Researcher: The target is Enterocin A immunity protein from Enterococcus: MGNAAEEKVLLLLQGIEENLAKEATATKVYSILKSAIIELSAPKIHGLQFKALLHDLLQKINIEIGLNGLKLDDDSQNKWNELEALYFEGLGSWAKSTTLARVLGSQQ

The starting antibody Fv, numbered sequentially along each chain, is: VH: EVQLVESGGGLVQPGGSLRLSCAASGFTLNNRGIHWVRQAPGKGLEWVASIIPRNNLTYYADSVKGRFTISADTSKNTAYLQMNSLRAEDTAVYYCARRGGHDVSDDDGRDYWGQGTLVTVSS VL: DIQMTQSPSSLSASVGDRVTITCRASQSILDDLAWYQQKPGKAPKLLIYSASRLASGVPSRFSGSRSGTDFTLTISSLQPEDFATYYCQQYYDLPYTFGQGTKVEIK

Predicted structure:
């Protein structure tokens, strides 16, 4: 995943964070997202480390949407879908590595 | 109207296998997933497994990991629980369930549960 | 794993009584707690989600509250149809876990 793609991911996450911050109910999802943005924004976090942290975030949020009943507003859902598309496009070039696929596919 | 219907329960010997089905209607089994929850006779509720079909994400309780496999066929809008190497302690009513919307958007704020299907593991 | 300690295990009360049931989480779960009602031979029915939000179609005599890791279900005026077993359930983290249940009997 290139530096420009990493910047795009961060912009999408920040847009979702901004939308969630406007809600009267601070939620688990807002807390997860805020922590992930801090981690992904760290100066040393690029490439494989960036992808691994992003994968962990995707897993957490997909549990909230898929299992715990979270429903994002339309703008946030569109941003999330775009972010997932960027992740899977970048992961396609990385998924050819068995080691990377094993790390990204592992679950608790 | 959202509905979930379980099927496939029955009497089976220890070490045997059964496949449970959870037929969903009123929503698309893709972004929203399904839980399996069981209840042994006279006991409380125990989460067993969950699936999110869109992401092919599956999760299992430690007590069933390696023996049970959850899956979904989105073309049939149905989830499955394949139960292998069954033990007496797996005897329970098995429910499938889906959580409703619990966020800022206008959702009905309710869960959906099937009627349950009884699995009895006994010689 | 997050343990949910529910109390009491059973109680008897008269119609019209105020009933409280408590659940304690072994760690912080924020507001990710649900309350379920289950009648014999039936699936559980959601009463409360997000610790304090009333589920659709549930009578307003049911309410939930949180103080730290302590959660309370209150029935403000017990009715004959409230004879059931009640469970709390955390959905903060996997594995999802339930309290042991509280059987409510009406005198």
């Amino acid at each position: 995943m290139g530096n420009a793609a990493e910047e795009k991911v961060l912009l999408l996450l920040q847009g979702i964070e901004e939308n969630l911050a406007k809600e009267a109910t601070a939620t688990k999802v807002y807390s997860i997202l805020k922590s992930a943005i801090i981690e992904l924004s760290a100066p040393k976090i690029h490439g494989l480390q960036f992808k691994a942290l992003l994968h962990d975030l995707l897993q957490k949020i997909n549990i909230e949407i898929g299992l715990n009943g979270l429903k994002l507003d339309d703008d946030s859902q569109n941003k999330w879908n775009e972010l997932e598309a960027l992740y899977f496009e970048g992961l396609g070039s990385w998924a050819k590595s068995t080691t990377l696929a094993r790390v990204l596919g592992s679950q608790q | 109207e959202v509905q979930l219907v379980e099927s496939g329960g029955g009497l089976v010997q220890p070490g045997g296998s059964l496949r449970l089905s959870c037929a969903a209607s009123g929503f698309t089994l893709n972004n929203r997933g399904i839980h399996w929850v069981r209840q042994a006779p006279g006991k409380g509720l125990e989460w067993v497994a969950s699936i999110i079909p869109r992401n092919n994400l599956t999760y299992y309780a430690d007590s069933v990991k390696g023996r049970f496999t959850i899956s979904a066929d989105t073309s049939k809008n149905t989830a499955y629980l394949q139960m292998n190497s069954l033990r007496a302690e797996d005897t329970a009513v098995y429910y499938c369930a889906r959580r409703g919307g619990h966020d800022v958007s206008d959702d009905d704020g309710r869960d959906y549960w099937g009627q349950g299907t009884l699995v009895t593991v006994s010689s | 794993d997050i343990q949910m300690t529910q109390s009491p295990s059973s109680l008897s009360a008269s119609v019209g009584d105020r009933v409280t049931i408590t659940c304690r989480a072994s760690q912080s779960i924020l507001d990710d707690l649900a309350w379920y009602q289950q009648k014999p031979g039936k699936a559980p029915k959601l009463l409360i989600y997000s610790a304090s939000r009333l589920a659709s179609g549930v009578p307003s005599r049911f309410s939930g509250s949180r103080s730290g890791t302590d959660f309370t279900l209150t029935i403000s005026s017990l009715q004959p149809e409230d004879f059931a077993t009640y469970y709390c359930q955390q959905y903060y983290d996997l594995p999802y876990t339930f309290g042991q249940g509280t059987k409510v009997e009406i005198k």

Modeller: All structures and binding effects here are model predictions, and experiments might show otherwise.

Researcher: The first mutant has two light-chain substitutions, leucine in place of L:Tyr92 and phenylalanine in place of L:Leu94. How does it fare?

Modeller: Predicted binding is improved, making it the current lead. In CDR-L3, L:Phe94 rests against the target's Ile63, which leucine only grazed, while L:Leu92 loses tyrosine's backbone hydrogen bond and most of its contact with the target's Lys28. Better hydrophobic cover of Ile63 may outweigh that loss, though the substitutions arrive together.

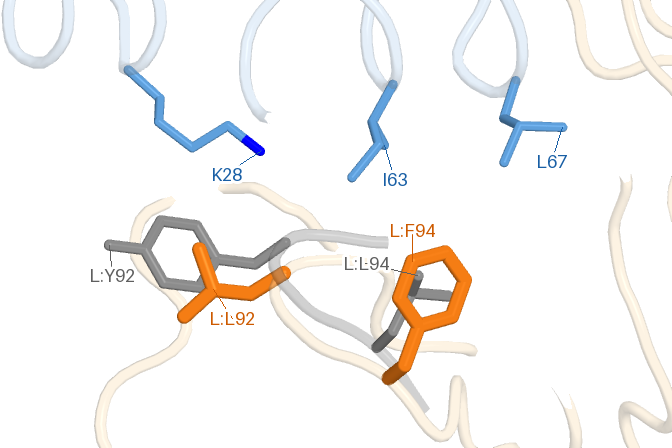
Leucine in place of L:Tyr92 and phenylalanine in place of L:Leu94 near target Lys28, Ile63 and Leu67, with old side chains gray, new ones orange and target residues blue. Each close-up shows one of several predicted models, with close polar atoms joined by dashes; the text goes by what most predictions agree on, which may be fewer bonds.

Researcher: What about leucine in place of H:Ile52, tyrosine in place of both H:Arg99 and H:Ser105, and asparagine in place of L:Tyr96?

Modeller: It ranks far lower, with no reliable binding pose. Among the target's residues, which I leave unprefixed, H:Ile52 covered Ile63, Gly66 and Leu67, H:Arg99 and L:Tyr96 held Asn68, and H:Ser105 made a backbone bond with Lys71. Any of these changes could be responsible.

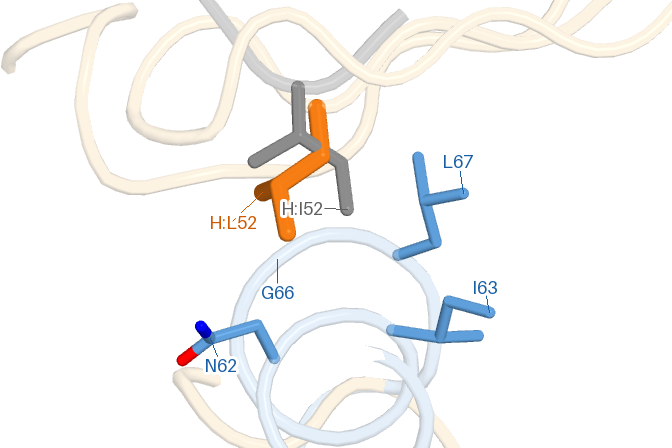
Leucine in place of H:Ile52, overlaid on the lead's pose near target Ile63, Gly66 and Leu67.

Researcher: And histidine in place of L:Tyr91?

Modeller: Predicted binding is reduced. Histidine gains a backbone hydrogen bond to Lys28 and sits closer against Asn68, but H:His102 loses its contacts with Glu64, Asn68 and Gly69. The local gain seems to come at CDR-H3's expense.

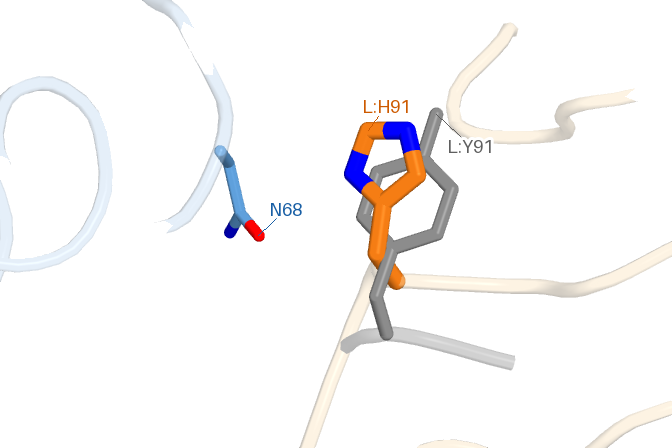
Histidine in place of L:Tyr91, beside target Asn68.

Researcher: What does isoleucine in place of H:Arg54 do?

Modeller: That mutant ranks lower. The CDR-H2 arginine formed a salt bridge with Glu84, whereas uncharged isoleucine finds no lasting partner. The pose shifts and H:Asn55 loses Asn62 and Glu84, suggesting that the charge pair anchors this loop.

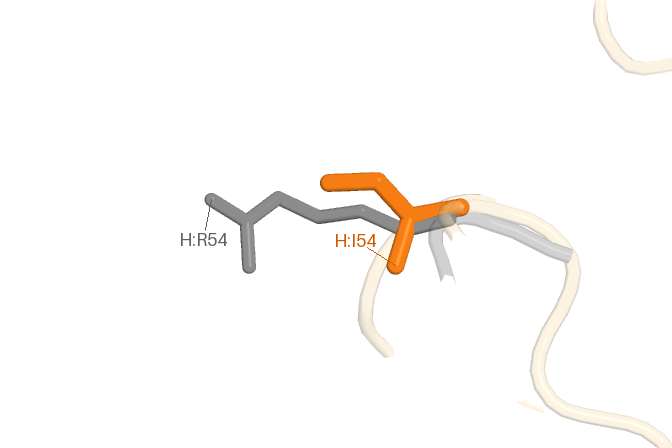
Isoleucine in place of H:Arg54, with the old binder overlaid on the new pose and no target residue close enough to draw.

Researcher: Take glutamate in place of H:Ile52, lysine in place of H:Arg54, aspartate in place of L:Leu30 and tyrosine in place of L:Asp32.

Modeller: Predicted binding is greatly reduced, and the complex cannot be placed with confidence. Glutamate would put a charge against hydrophobic Ile63 and Leu67, while tyrosine removes L:Asp32's salt bridge with Lys28. The partners H:Arg54 and L:Leu30 had, Glu84 and Lys28, also face new side chains, so the cause is unresolved.

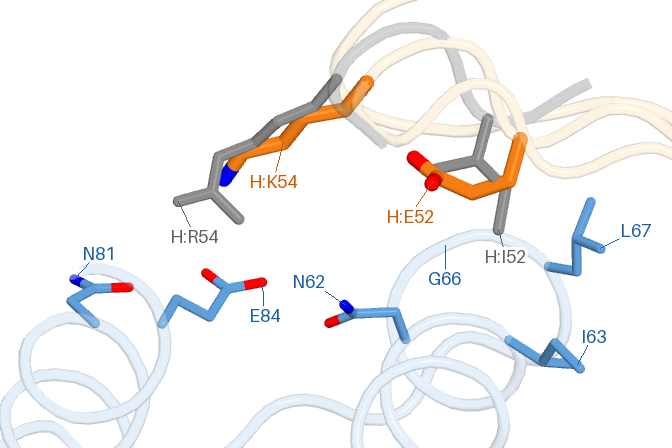
Glutamate in place of H:Ile52 and lysine in place of H:Arg54, near target Ile63, Leu67 and Glu84.

Researcher: How about glycine in place of H:Arg99 alone?

Modeller: It ranks far lower and yields no dependable pose. Arginine lay against Asn68 from the base of CDR-H3. Glycine removes that surface and probably loosens the loop too.

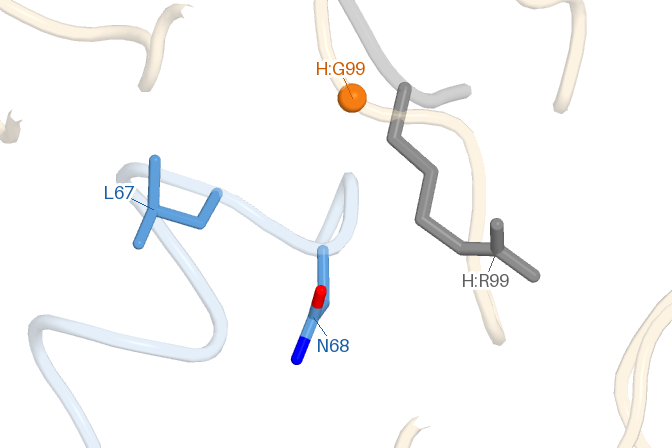
Glycine in place of H:Arg99, overlaid on the lead's pose near target Leu67 and Asn68.

Researcher: Next come phenylalanine in place of H:Asn55, tyrosine in place of H:Leu57, threonine in place of H:Gly101 and tyrosine in place of L:Leu92.

Modeller: Predicted binding is improved, and all four carry forward. H:Phe55 gives up a hydrogen bond to Glu84 but keeps Asn62 and reaches the ring of Phe88. H:Tyr57 settles against Gln59, H:Thr101 meets Lys71, and the restored L:Tyr92 regains its hold on Lys28. The larger side chains plausibly fill out the interface, though none can take sole credit.

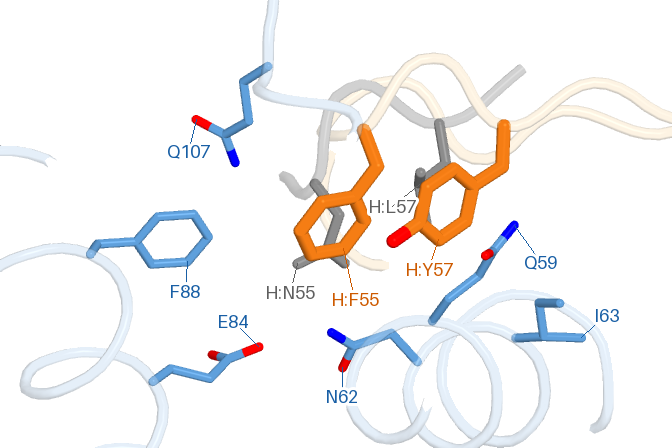
Phenylalanine in place of H:Asn55 and tyrosine in place of H:Leu57, near target Gln59, Asn62, Glu84 and Phe88.

Researcher: What happens with tyrosine in place of L:Asp31?

Modeller: This ranks higher and becomes the current lead. The CDR-L1 aspartate had no consistent target contact, whereas tyrosine leans on Ala26 in a target loop. Covering that small nonpolar residue likely explains the gain.

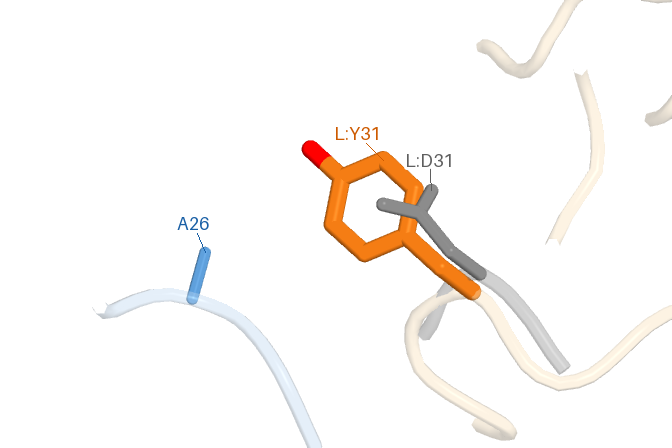
Tyrosine in place of L:Asp31, beside target Ala26.

Researcher: And leucine in place of H:Tyr57, with tyrosine in place of H:His102?

Modeller: The pair ranks far lower. Leucine still touches Gln59, but H:Tyr59 loses its hydrogen bond there. H:Tyr102 keeps the backbone bond with Gly69 and reaches Leu70, yet lacks histidine's bond to the Asn68 backbone. Those lost polar contacts may matter more than the added surface.

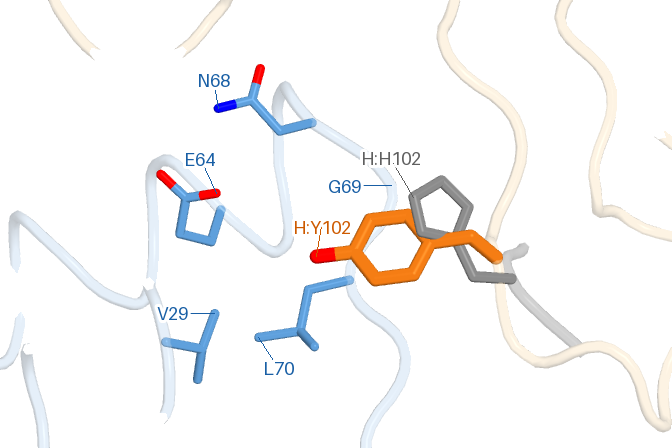
Tyrosine in place of H:His102, near target Asn68, Gly69 and Leu70.

Researcher: What about glycine in place of H:Asp103?

Modeller: Predicted binding is essentially unchanged, so the current lead stays. Both residues only brush Lys71, suggesting that this side chain contributes little.

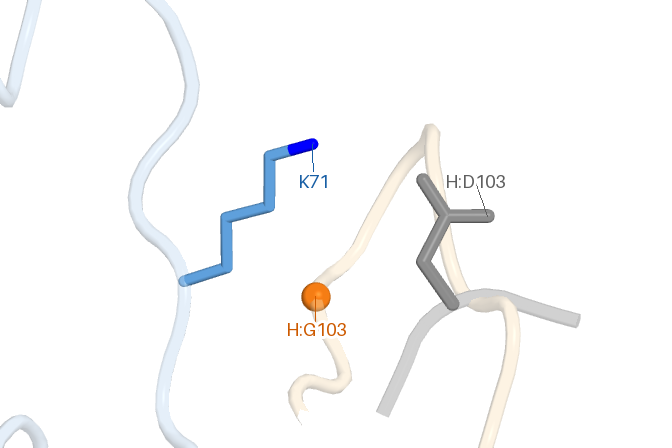
Glycine in place of H:Asp103 near target Lys71, with the old binder overlaid on the new pose.

Researcher: Suppose there is asparagine in place of both H:Arg99 and H:Asp106.

Modeller: Predicted binding is reduced. The shorter H:Asn99 loses Asn68 and only skims Leu67, while neutral H:Asn106 loses aspartate's salt bridge with Lys71. Either loss could account for it.

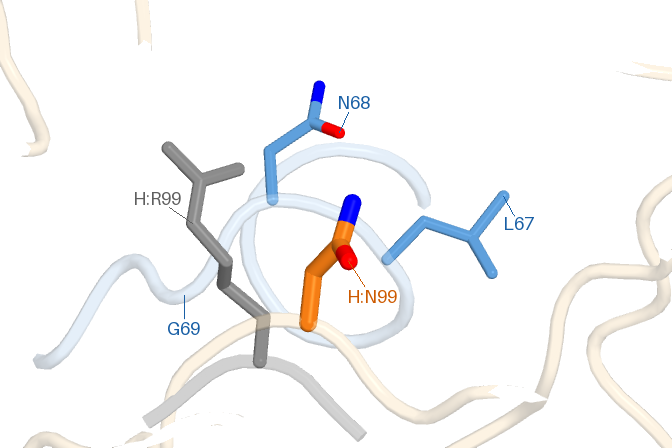
Asparagine in place of H:Arg99, near target Leu67, Asn68 and Gly69.

Researcher: How does methionine in place of H:Ser50 fare, with leucine in place of L:Phe94?

Modeller: It ranks lower. Methionine still meets Leu67, but H:His35 loses its hydrogen bond to that residue's backbone. L:Leu94 hardly reaches Ile63, and H:Tyr59 loses Gln59 and Ile63. Crowding at Leu67 and thinner cover of Ile63 are both plausible causes.

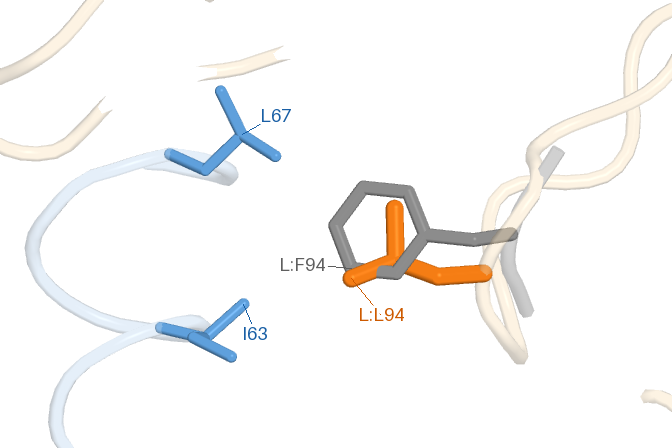
Leucine in place of L:Phe94, near target Ile63 and Leu67.

Researcher: Consider leucine in place of H:Arg99, valine in place of both H:Gly100 and H:Thr101, and phenylalanine in place of L:Tyr92.

Modeller: Predicted binding is sharply reduced. L:Phe92 preserves the Lys28 contacts, which points toward CDR-H3. There, H:Leu99 loses Asn68, H:Val100 has no stable contact, H:Val101 trades Lys71 for Asn68, and H:His102 loses its bonds to Asn68 and Gly69. Three branched hydrophobic residues may distort a loop that faces polar groups.

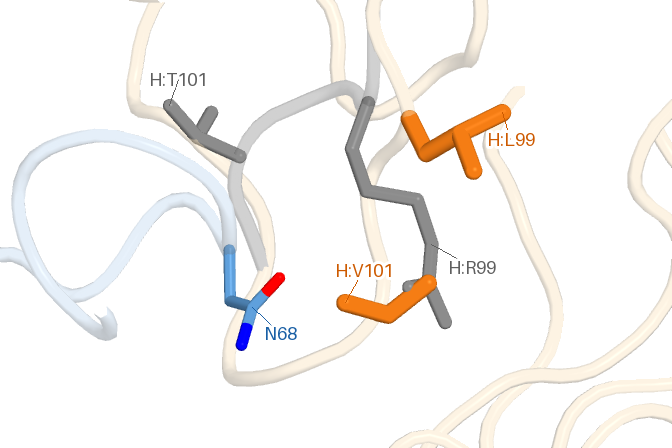
Valine in place of H:Thr101 and leucine in place of H:Arg99 near target Asn68, with the old binder overlaid on the new pose.

Researcher: And serine in place of L:Tyr91?

Modeller: It ranks about level and is not carried forward. Serine drops the contact with Asn68 but keeps the backbone bond to Lys28, so the ring appears dispensable in this lead.

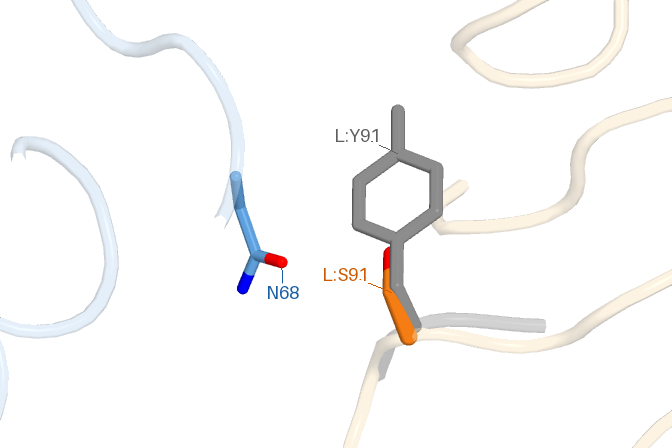
Serine in place of L:Tyr91, beside target Asn68.

Researcher: What of tryptophan in place of L:Tyr91, with isoleucine in place of L:Tyr96?

Modeller: That combination ranks lower. Tryptophan keeps the old contacts and adds a backbone bond to Asn68, but isoleucine loses both tyrosine's hydrogen bond and its close fit with Asn68. L:Tyr96 looks the likelier cause, though it is never changed alone.

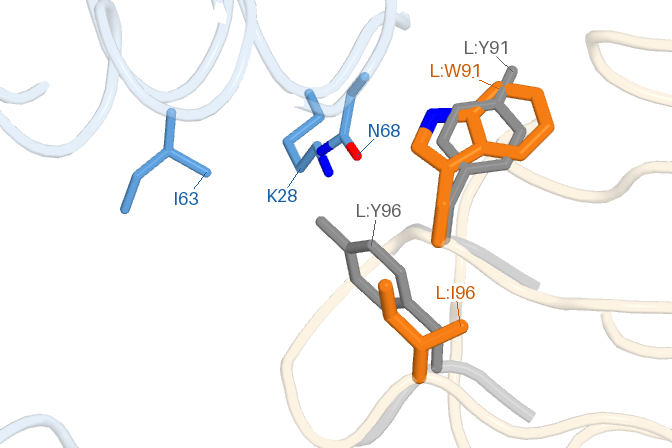
Tryptophan in place of L:Tyr91 and isoleucine in place of L:Tyr96, near target Lys28, Ile63 and Asn68.

Researcher: What does leucine in place of H:Arg32 do?

Modeller: It leaves predicted binding about unchanged, and the current lead stands. Either CDR-H1 side chain makes only glancing contact with Ile65 and Gly66, so the charge seems unnecessary.

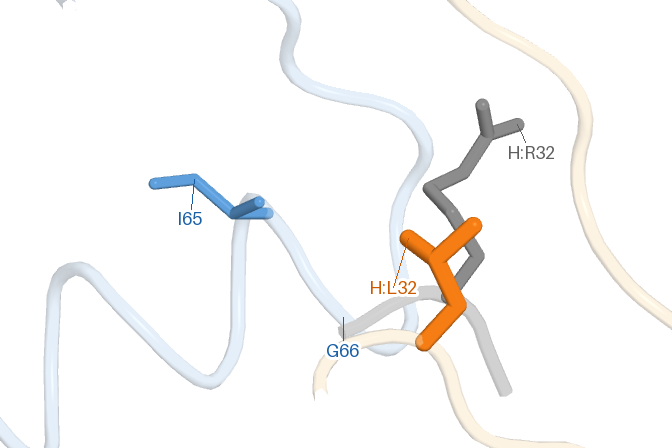
Leucine in place of H:Arg32, near target Ile65 and Gly66.

Researcher: How about asparagine in place of H:Phe55, with tyrosine in place of H:His102?

Modeller: The mutant ranks far lower. Asparagine loses Phe88 and most of the Asn62 contact. H:Tyr102 adds a backbone bond with Lys71 but again lacks the one to Asn68, and H:Thr101 loses Lys71. Both mutants with H:Tyr102 drop steeply, which casts suspicion on it, although each also undoes an earlier substitution.

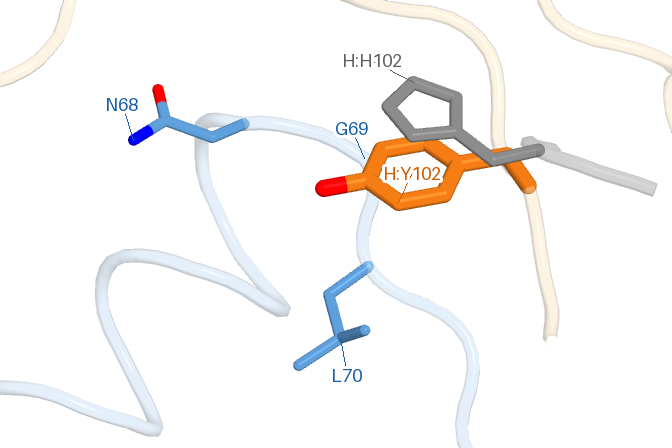
Tyrosine in place of H:His102, beside target Asn68, Gly69 and Leu70.

Researcher: And threonine in place of H:Ser50?

Modeller: Predicted binding is greatly reduced. Threonine still touches Leu67, but the pose shifts: H:His35 loses its backbone bond to Leu67, H:Tyr59 slips off that residue, and the H:Arg54 salt bridge with Glu84 breaks. The methionine mutant lost the same H:His35 bond, so this spot seems too tight for even an extra methyl group.

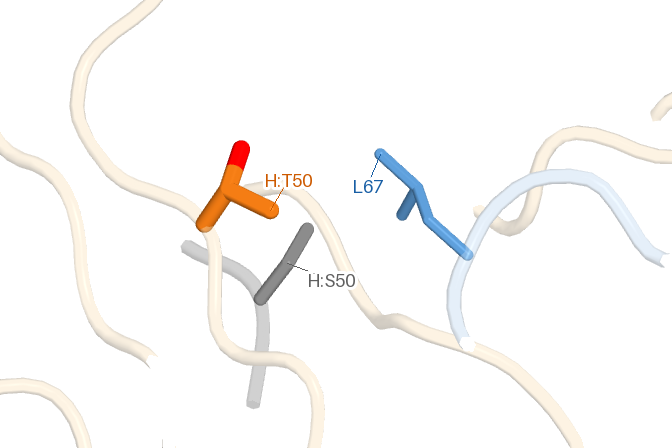
Threonine in place of H:Ser50, beside target Leu67.

Researcher: Which design is best overall?

Modeller: The one that gained L:Tyr31, which also carries H:Phe55, H:Tyr57, H:Thr101 and L:Phe94. It ranks far higher than the start, and its predicted interface is confident. Its sequence is: VH: EVQLVESGGGLVQPGGSLRLSCAASGFTLNNRGIHWVRQAPGKGLEWVASIIPRFNYTYYADSVKGRFTISADTSKNTAYLQMNSLRAEDTAVYYCARRGTHDVSDDDGRDYWGQGTLVTVSS VL: DIQMTQSPSSLSASVGDRVTITCRASQSILYDLAWYQQKPGKAPKLLIYSASRLASGVPSRFSGSRSGTDFTLTISSLQPEDFATYYCQQYYDFPYTFGQGTKVEIK

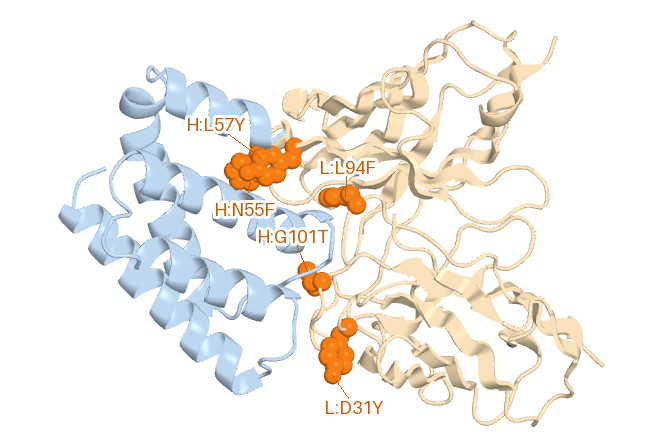
The final complex, with the target pale blue, the binder pale orange and side chains that differ from the start as orange spheres.

Researcher: What does this target want from a binder?

Modeller: The predictions favor a close fit around the helix end carrying Ile63 and Leu67, with a small serine at H:50, hydrogen bonding from H:His35, and hydrophobic cover from H:Ile52, H:Tyr59 and L:Phe94. The following loop, from Asn68 to Lys71, suits side chains with polar groups: H:Arg99, H:Thr101, H:His102 and L:Tyr96. Opposite charges pair H:Arg54 with Glu84, H:Asp106 with Lys71 and L:Asp32 with Lys28.

Around the rim, the predictions favor aromatic rings: L:Tyr31 on Ala26, supported by a lone substitution, and H:Phe55, H:Tyr57 and L:Tyr92, supported as a group. H:Arg32 and H:Asp103 tolerate the changes tried, and L:Tyr91 accepts serine, though histidine ranked lower in an earlier lead. The predictions argue against enlarging H:Ser50, replacing H:Arg99 or removing the charge of H:Arg54, and, less certainly, against tyrosine at H:102 or a run of hydrophobic residues in CDR-H3.